Interviewer: The target is a DUF5666 domain-containing protein from Microvirgula.

Target sequence: MLLIAALAGGLALPAQALPPPQAGQLLNVGADAVVAVRLDAVRRDGPSWTIWATVDEVFRAPLRRGDVIQISGFGGDRAPQVGARLVVALERRGAWWSLPSQDQAFPDSPALRAALRRG

Starting nanobody sequence: QVQLVESGGGLVQAGGSLRLSCAASGSISRILFMGWYRQAPGKQRELVAAILGRSNINYADSVKGRFTISRDNAKNTVYLQMNSLKPGDTAVYYCNLLMLRGGTLADYWGQGTQVTVSS

In silico complex, binder last:
Amino acid sequence: MLLIAALAGGLALPAQALPPPQAGQLLNVGADAVVAVRLDAVRRDGPSWTIWATVDEVFRAPLRRGDVIQISGFGGDRAPQVGARLVVALERRGAWWSLPSQDQAFPDSPALRAALRRG
Amino acid sequence: QVQLVESGGGLVQAGGSLRLSCAASGSISRILFMGWYRQAPGKQRELVAAILGRSNINYADSVKGRFTISRDNAKNTVYLQMNSLKPGDTAVYYCNLLMLRGGTLADYWGQGTQVTVSS
Repeated sequence: MLLIAALAGGLALPAQALPPPQAGQLLNVGADAVVAVRLDAVRRDGPSWTIWATVDEVFRAPLRRGDVIQISGFGGDRAPQVGARLVVALERRGAWWSLPSQDQAFPDSPALRAALRRG
Repeated sequence: QVQLVESGGGLVQAGGSLRLSCAASGSISRILFMGWYRQAPGKQRELVAAILGRSNINYADSVKGRFTISRDNAKNTVYLQMNSLKPGDTAVYYCNLLMLRGGTLADYWGQGTQVTVSS
């Protein structure tokens, strides 16, 4: 406690003040939505996966915490894991959301969320 | 053990209106998606309108502003008000319910109701 108080002016948050590079990738692609989500369900959809996910936090979009959304375009041979927490940058495609690139989905982390909140 | 009962289709002149309903009964659990697809002869089935989760409403671009989806949560029933109908809206309309039962995705479809819009 005294150490923290005595260093308040000198206690820049070390290393943790540097934003993760993934925050820039998510914010700078011009996405229609940037959200943190928890995966509720997945289904194979031809060469890709479709996901239903609950929004945990909104950084950009006309969405609200607690909304369920459908996201198409997840790649890979292995199904995304139900219960996984991700931060994603999405495009609006008609009635649905799509993931345009795997470079627009990252595991959730406190550092990534903090960086996205700061913009 | 879920049954979907669709009603409200029929023949109508262009510019007219129809109201579809779809009631879900049986062992209803967490609903991820409830709404409407349509399929015209020789075309792929396409989303028309849906409610995801509690309140996330999505419309196909081709019906936006003309169709309105709503839900009676107590009755597990969704309604589709279709105004300013065009011959291009002619299709079989299918109710679709996607729900989560103990972590497993359960997908139900109605038998379809014909909507025919004459010139």

All structures and binding effects here, however plausible, are computed rather than measured.

What is the expected binding outcome of L98K, numbering sequentially along each chain?

Designer: Probably improved binding, so this becomes the working design. In CDR3, Lys98 rests against the target's Trp52 as leucine does, and binder Leu105 now reaches that ring too. Lysine's long hydrocarbon stem may preserve the packing, but its charge sits near the target's positive Arg43, so the contacts only partly explain the gain.

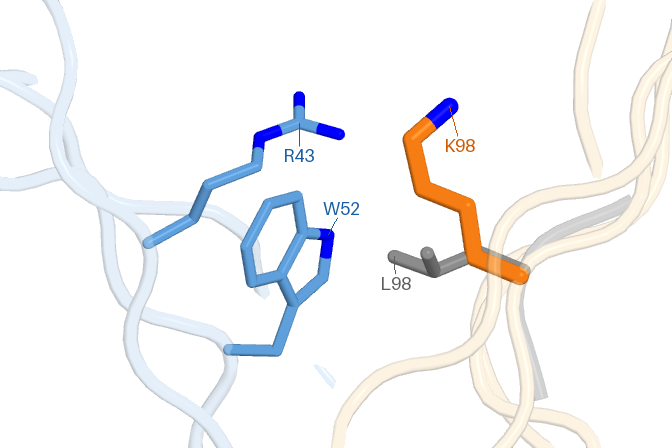
L98K beside target Arg43 and Trp52, with the old side chain gray, the new one orange and target residues blue. These views use one predicted model apiece and draw its polar contacts as dashes; the text follows the consensus of the predictions, so the two can differ.

Interviewer: If F33M/L52Y were made, would you call the result a stronger or weaker binder?

Designer: Neither; predicted binding is comparable, and the working design stays. In CDR2, Tyr52 keeps leucine's contacts with target Val68 and Gln70, trades Ile69 and Trp96 for Trp52, and hydrogen-bonds to Gln70 and the Ala95 backbone. Binder Tyr59 also gains a backbone bond to Ala95. In CDR1, Met33 loses phenylalanine's contact with target Trp96, so gains and losses may cancel.

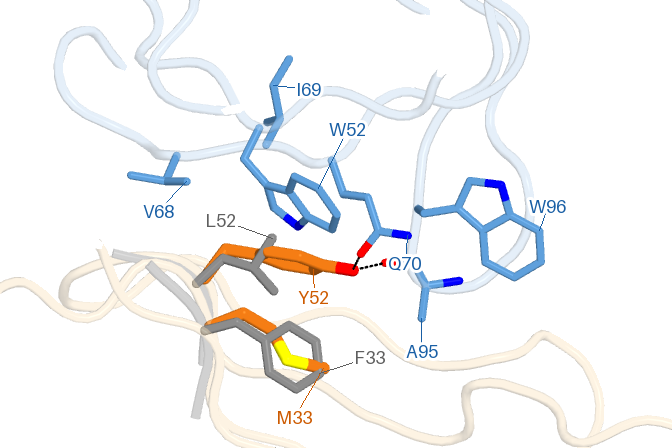
F33M/L52Y with target Trp52, Val68, Ile69, Gln70, Ala95 and Trp96.

Interviewer: If L32W/F33L went into the binder, would the complex be more or less stable?

Designer: Far less stable, by prediction, so both are dropped. Leu32 ordinarily lies against target Asp40 and Trp52, and Phe33 against Trp96. This design has no reliable placement on the target. Tryptophan may be too bulky, but the two effects cannot be separated.

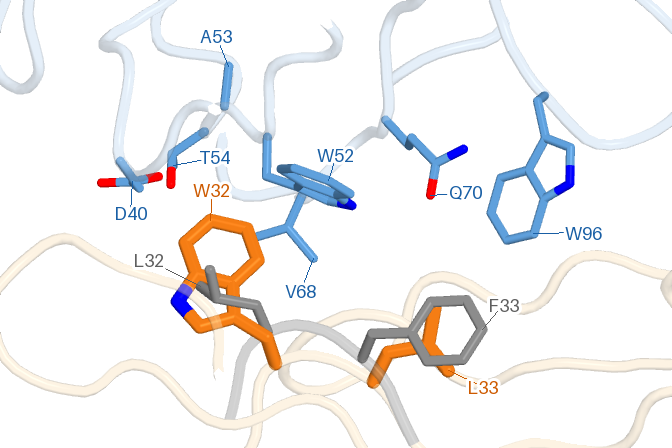
L32W/F33L with target Asp40, Trp52 and Trp96 among the surrounding residues.

Interviewer: What binding outcome do you expect from M34R/N58G?

Designer: Probably diminished binding, and neither is kept. Position 34 in CDR1 has no lasting target contact either way, and position 58 in CDR2 only grazes target Ala95. The harm looks indirect: binder Leu32 loses target Trp52, and binder Phe33 and Leu52 lose Trp96, although Leu105 gains a backbone hydrogen bond to target Arg43.

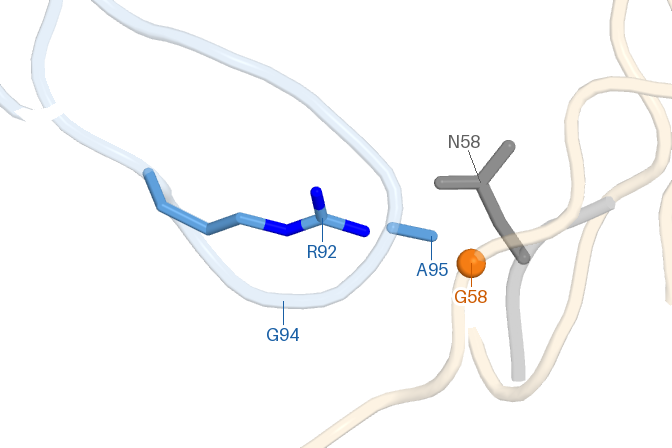
N58G with target Arg92, Gly94 and Ala95.

Interviewer: Would G53S make a stronger or weaker binder?

Designer: Weaker, in the prediction, so glycine stays. In CDR2, Gly53 just brushes target Val68, whereas serine contacts Asp67 and Val68 and hydrogen-bonds to both. Binder Leu32, Ser55 and Leu105 gain contacts too, while Asn56 loses its packing against target Asp67. These mostly added contacts do not explain the decline.

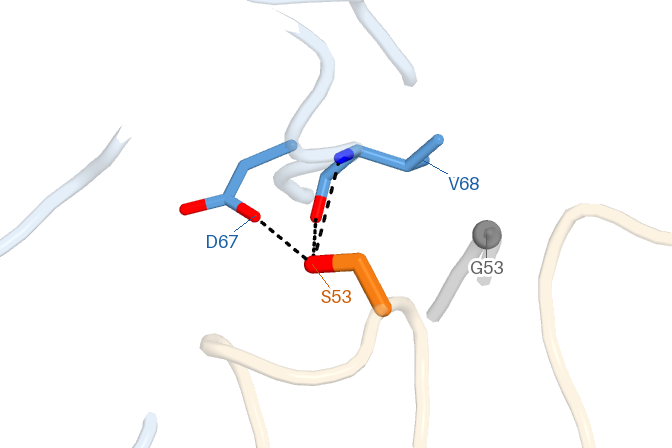
G53S with target Asp67 and Val68.

Interviewer: With K98P, would the complex be more or less stable?

Designer: Much less stable, as modelled, so lysine remains. Lys98 lies against target Trp52, while the proline design finds no convincing bound arrangement. Proline has little reach and no backbone hydrogen to donate, which may disturb the base of CDR3.

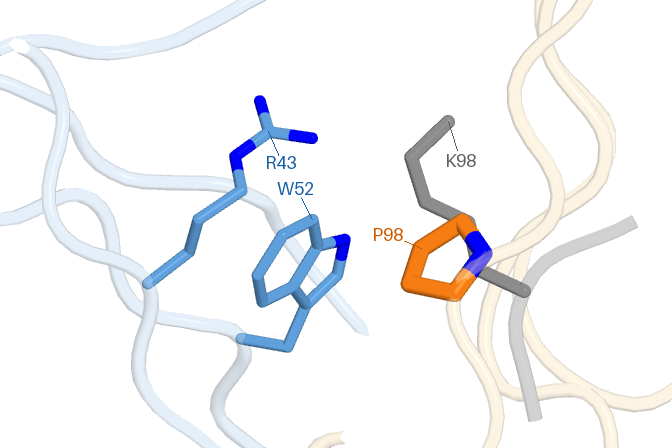
K98P with target Arg43 and Trp52.

Interviewer: What is the expected outcome of S29P/L52Y?

Designer: Probably greatly diminished binding, and the pair is discarded. Ser29 in CDR1 has no persistent target contact, while Leu52 sits among target Val68, Ile69, Gln70 and Trp96. The new contacts are too uncertain to read. Since L52Y is tolerated alongside F33M, proline may be distorting CDR1, though it is not tested alone.

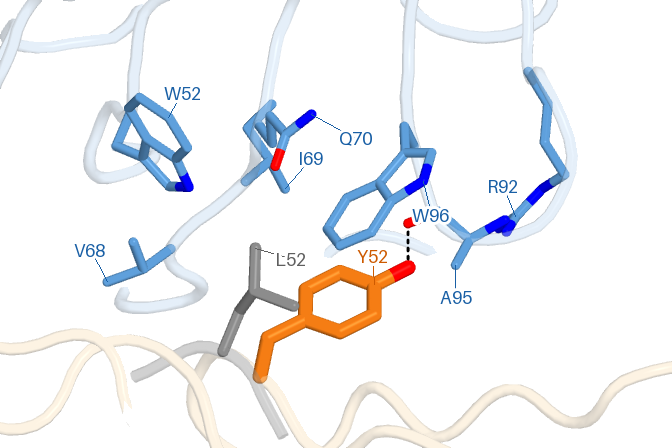
L52Y with target residues including Trp52, Val68, Gln70 and Trp96.

Interviewer: If D107Y were made, would the binder be stronger or weaker?

Designer: Far weaker, by prediction, so aspartate stays. Asp107 in CDR3 forms a salt bridge with target Arg43, and with tyrosine no dependable complex emerges. The negative charge may matter especially because binder Lys98 sits near the same arginine.

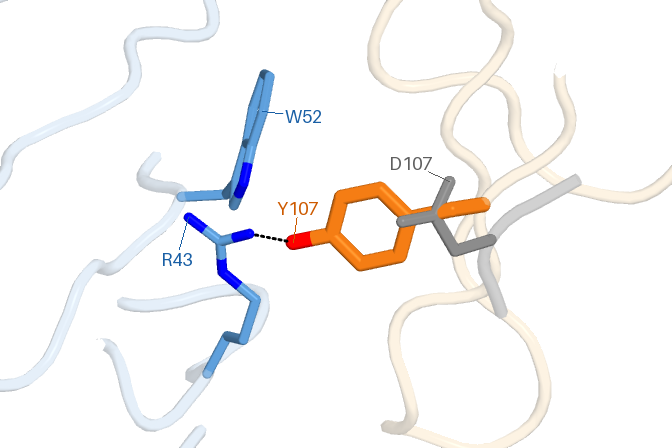
D107Y with target Arg43 and Trp52.

Interviewer: Would L100F leave the complex more or less stable?

Designer: Much less stable is the prediction, and leucine is retained. Leu100 in CDR3 rests against target Asp40, but the phenylalanine design cannot be placed with confidence. Both side chains are hydrophobic, so the ring's size or shape may be the difficulty.

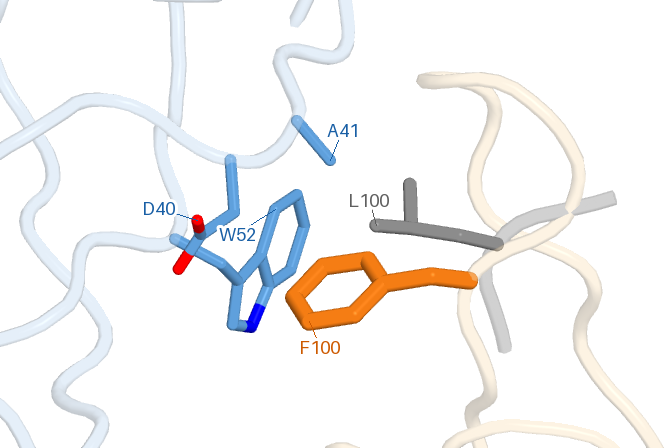
L100F with target Asp40, Ala41 and Trp52.

Interviewer: What should L32R/L100K do to binding?

Designer: Probably diminish it sharply, so neither is carried forward. Both leucines touch target Asp40, yet putting positive charges there yields no trustworthy predicted arrangement. A nearby acid does not guarantee a useful salt bridge, and this patch may depend more on compact nonpolar packing.

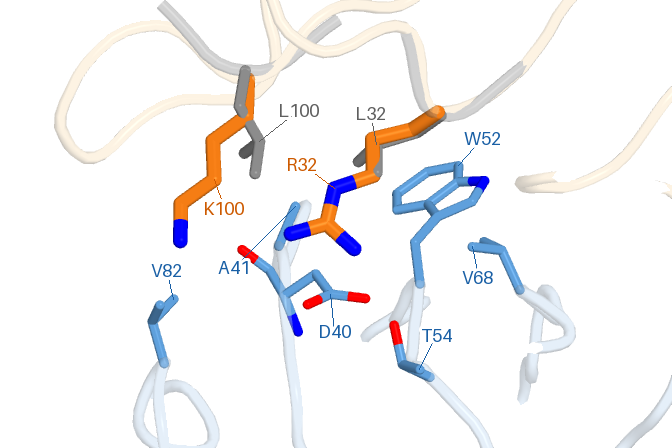
L32R/L100K laid onto the earlier design's pose, with target residues including Asp40, Ala41 and Trp52.

Interviewer: Would you call the L52Y/K98R design stronger or weaker?

Designer: Far weaker, as computed, and it is set aside. Binder Leu52 ordinarily covers the patch around target Val68, and Lys98 touches target Trp52; their replacements have no reliable position. Arginine's broad charged head may fit poorly beside target Arg43, but the pair does not isolate that effect.

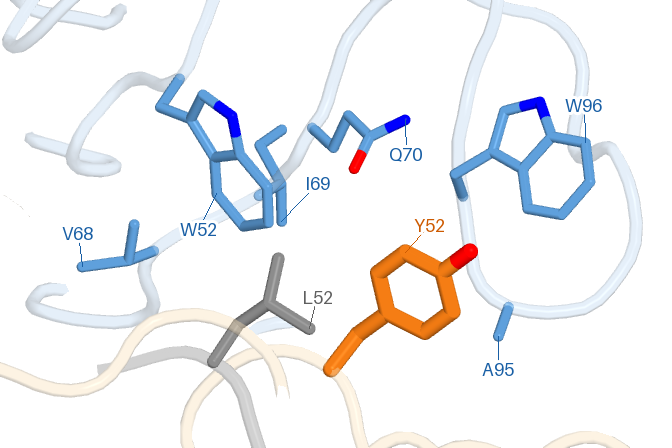
L52Y with target Trp52, Val68, Ile69, Gln70, Ala95 and Trp96.

Interviewer: If L52Y/N58G went in, would the complex be more or less stable?

Designer: More stable, by prediction, and both join Lys98 in the working design. Tyr52 again exchanges target Ile69 and Trp96 for Trp52, keeps Val68 and Gln70, and hydrogen-bonds to Gln70 and the Ala95 backbone. Binder Tyr59 gains its backbone bond to Ala95, while Phe33 loses target Trp96.

Gly58, like asparagine, hardly meets target Ala95. Tyrosine's ring and hydroxyl seem suited to this partly polar patch, and glycine may help the binder settle. Neither replacement improves a design with its other partners, so the credit belongs to the pair.

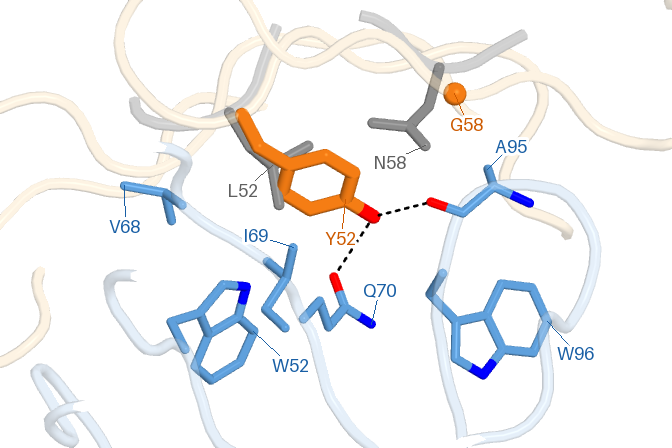
L52Y/N58G with target Trp52, Val68, Ile69, Gln70, Ala95 and Trp96.

Interviewer: What is the expected binding outcome of Y59A/D107S?

Designer: Probably diminished binding, so the working design stands. In CDR2, Ala59 keeps the backbone bond to target Ala95, and binder Tyr52 gains packing there. Ser107, however, loses the salt bridge to target Arg43. That is the likelier cause given D107Y, though Y59A may contribute.

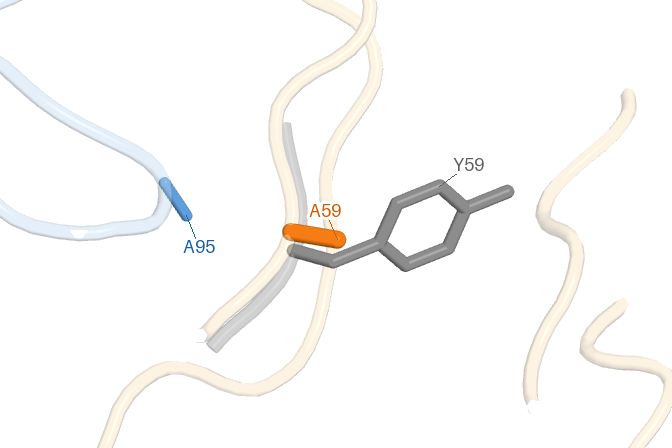
Y59A with target Ala95.

Interviewer: Would F33M/R54K give a stronger or weaker binder?

Designer: Stronger, as predicted, and both enter the working design. Phe33 by now only skims target Gln70, and Met33 makes no lasting contact. Neither arginine nor lysine at position 54 in CDR2 engages the target steadily. The contacts leave this gain unexplained.

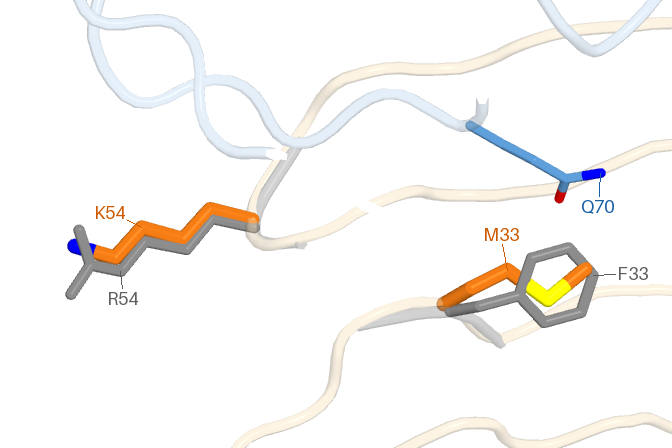
F33M/R54K with target Gln70.

Interviewer: Would S55A make the complex more or less stable?

Designer: About equally stable in the prediction, so serine stays. Ser55 in CDR2 hydrogen-bonds to target Arg64, and alanine gives up that contact. The bond may be worth little because water can satisfy the same polar groups.

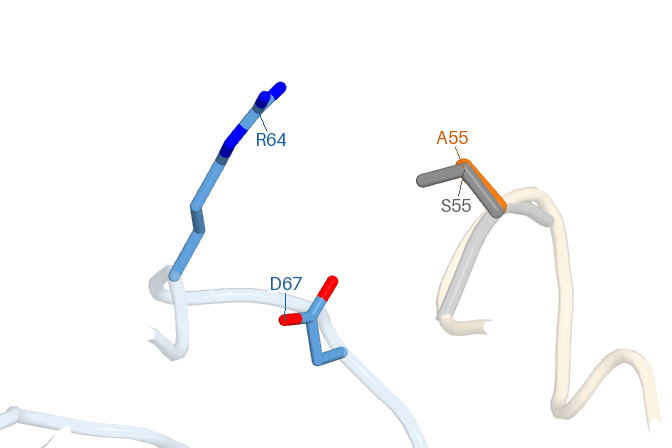
S55A with target Arg64 and Asp67.

Interviewer: What binding outcome is expected from Y52K?

Designer: Probably greatly diminished binding, so tyrosine is kept. Tyr52 fits against target Trp52, Val68 and Gln70 and bonds to Gln70 and Ala95, whereas the lysine design has no credible docking. Leucine and tyrosine both serve here, suggesting that the site prefers an uncharged side chain with a substantial nonpolar surface.

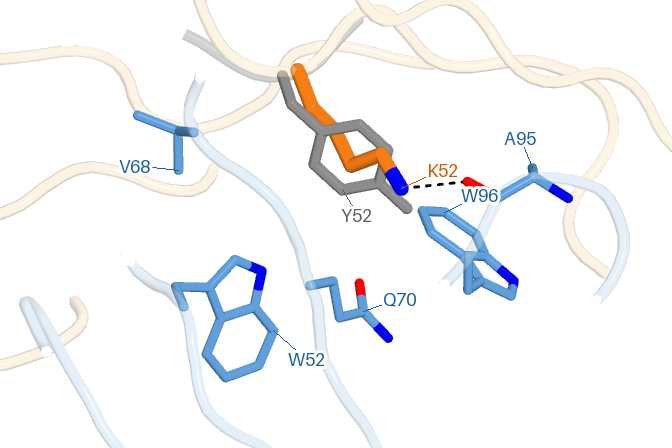
Y52K with target Trp52, Val68, Gln70, Ala95 and Trp96.

Interviewer: If K98G/T104E were made, would the binder be stronger or weaker?

Designer: Far weaker, as modelled, and both are rejected. Gly98 loses lysine's contact with target Trp52, while Glu104 grazes target Ala41 and Val42, where threonine has no steady contact. Binder Leu100 loses target Asp40 and Leu105 loses Ala41 and Arg43, although binder Met33 gains Trp52. CDR3 seems to loosen, perhaps for want of lysine's support, though glutamate may share the blame.

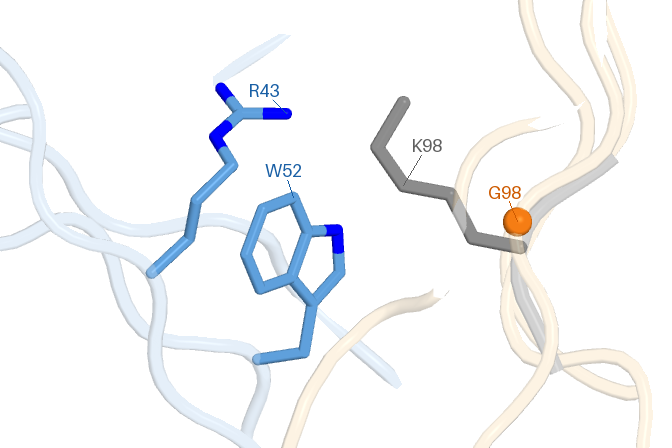
K98G with target Arg43 and Trp52.

Interviewer: With G58W, would the complex be more or less stable?

Designer: Far less stable, by prediction, so glycine remains. Where Gly58 scarcely reaches target Ala95, tryptophan presses against Gly94 and Ala95 and hydrogen-bonds to the Gly94 backbone. But framework Leu47 loses target Ala95, binder Tyr52 trades packing against target Trp52 and Gln70 for Ala95, and binder Arg30 approaches the like-charged target Arg38. The added bulk may push the binder away from more valuable contacts.

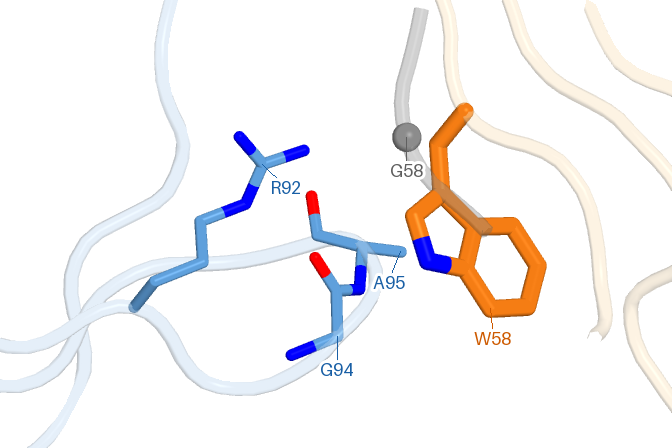
G58W with target Arg92, Gly94 and Ala95.

Interviewer: Which design comes out best overall?

Designer: The one carrying F33M/L52Y/R54K/N58G/L98K. It is predicted to bind far better than the start, and its interface is modelled with confidence.

Final sequence: QVQLVESGGGLVQAGGSLRLSCAASGSISRILMMGWYRQAPGKQRELVAAIYGKSNIGYADSVKGRFTISRDNAKNTVYLQMNSLKPGDTAVYYCNLKMLRGGTLADYWGQGTQVTVSS

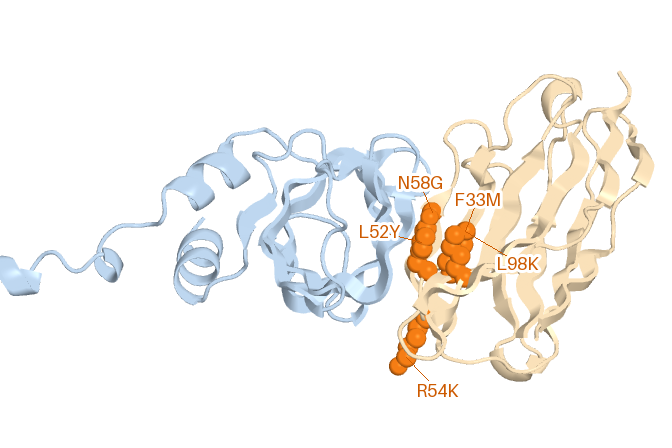
The whole final complex, with the target pale blue, the binder pale orange and side chains that differ from the start as orange spheres.

Interviewer: What does this target want from a binder?

Designer: The predictions favor nonpolar packing around target Trp52, supplied by binder Leu32, Tyr52, Leu105 and the stem of Lys98. They favor leucines at binder positions 32 and 100 beside target Asp40, lysine at 98, and an acidic Asp107 to pair with target Arg43.

In CDR2, they favor Tyr52 together with a small Gly58, with the tyrosine bonding to target Gln70 and Ala95. Binder Asn56 bonds to the backbone of target Val68, the backbone at binder position 59 meets that of target Ala95, and framework Leu47 covers target Ala95 and Trp96. Binder Met33 and Lys54 help as a pair for unclear reasons, while the Ser55 hydrogen bond appears dispensable.

The predictions argue against bulky rings at binder positions 58 and 100, lysine at 52, serine at 53, proline at 98 and losing the charge at 107. Paired replacements also cast doubt on tryptophan or arginine at 32 and on glycine or arginine at 98. Overall, they favor preserving the existing packing and salt bridge over simply adding contacts.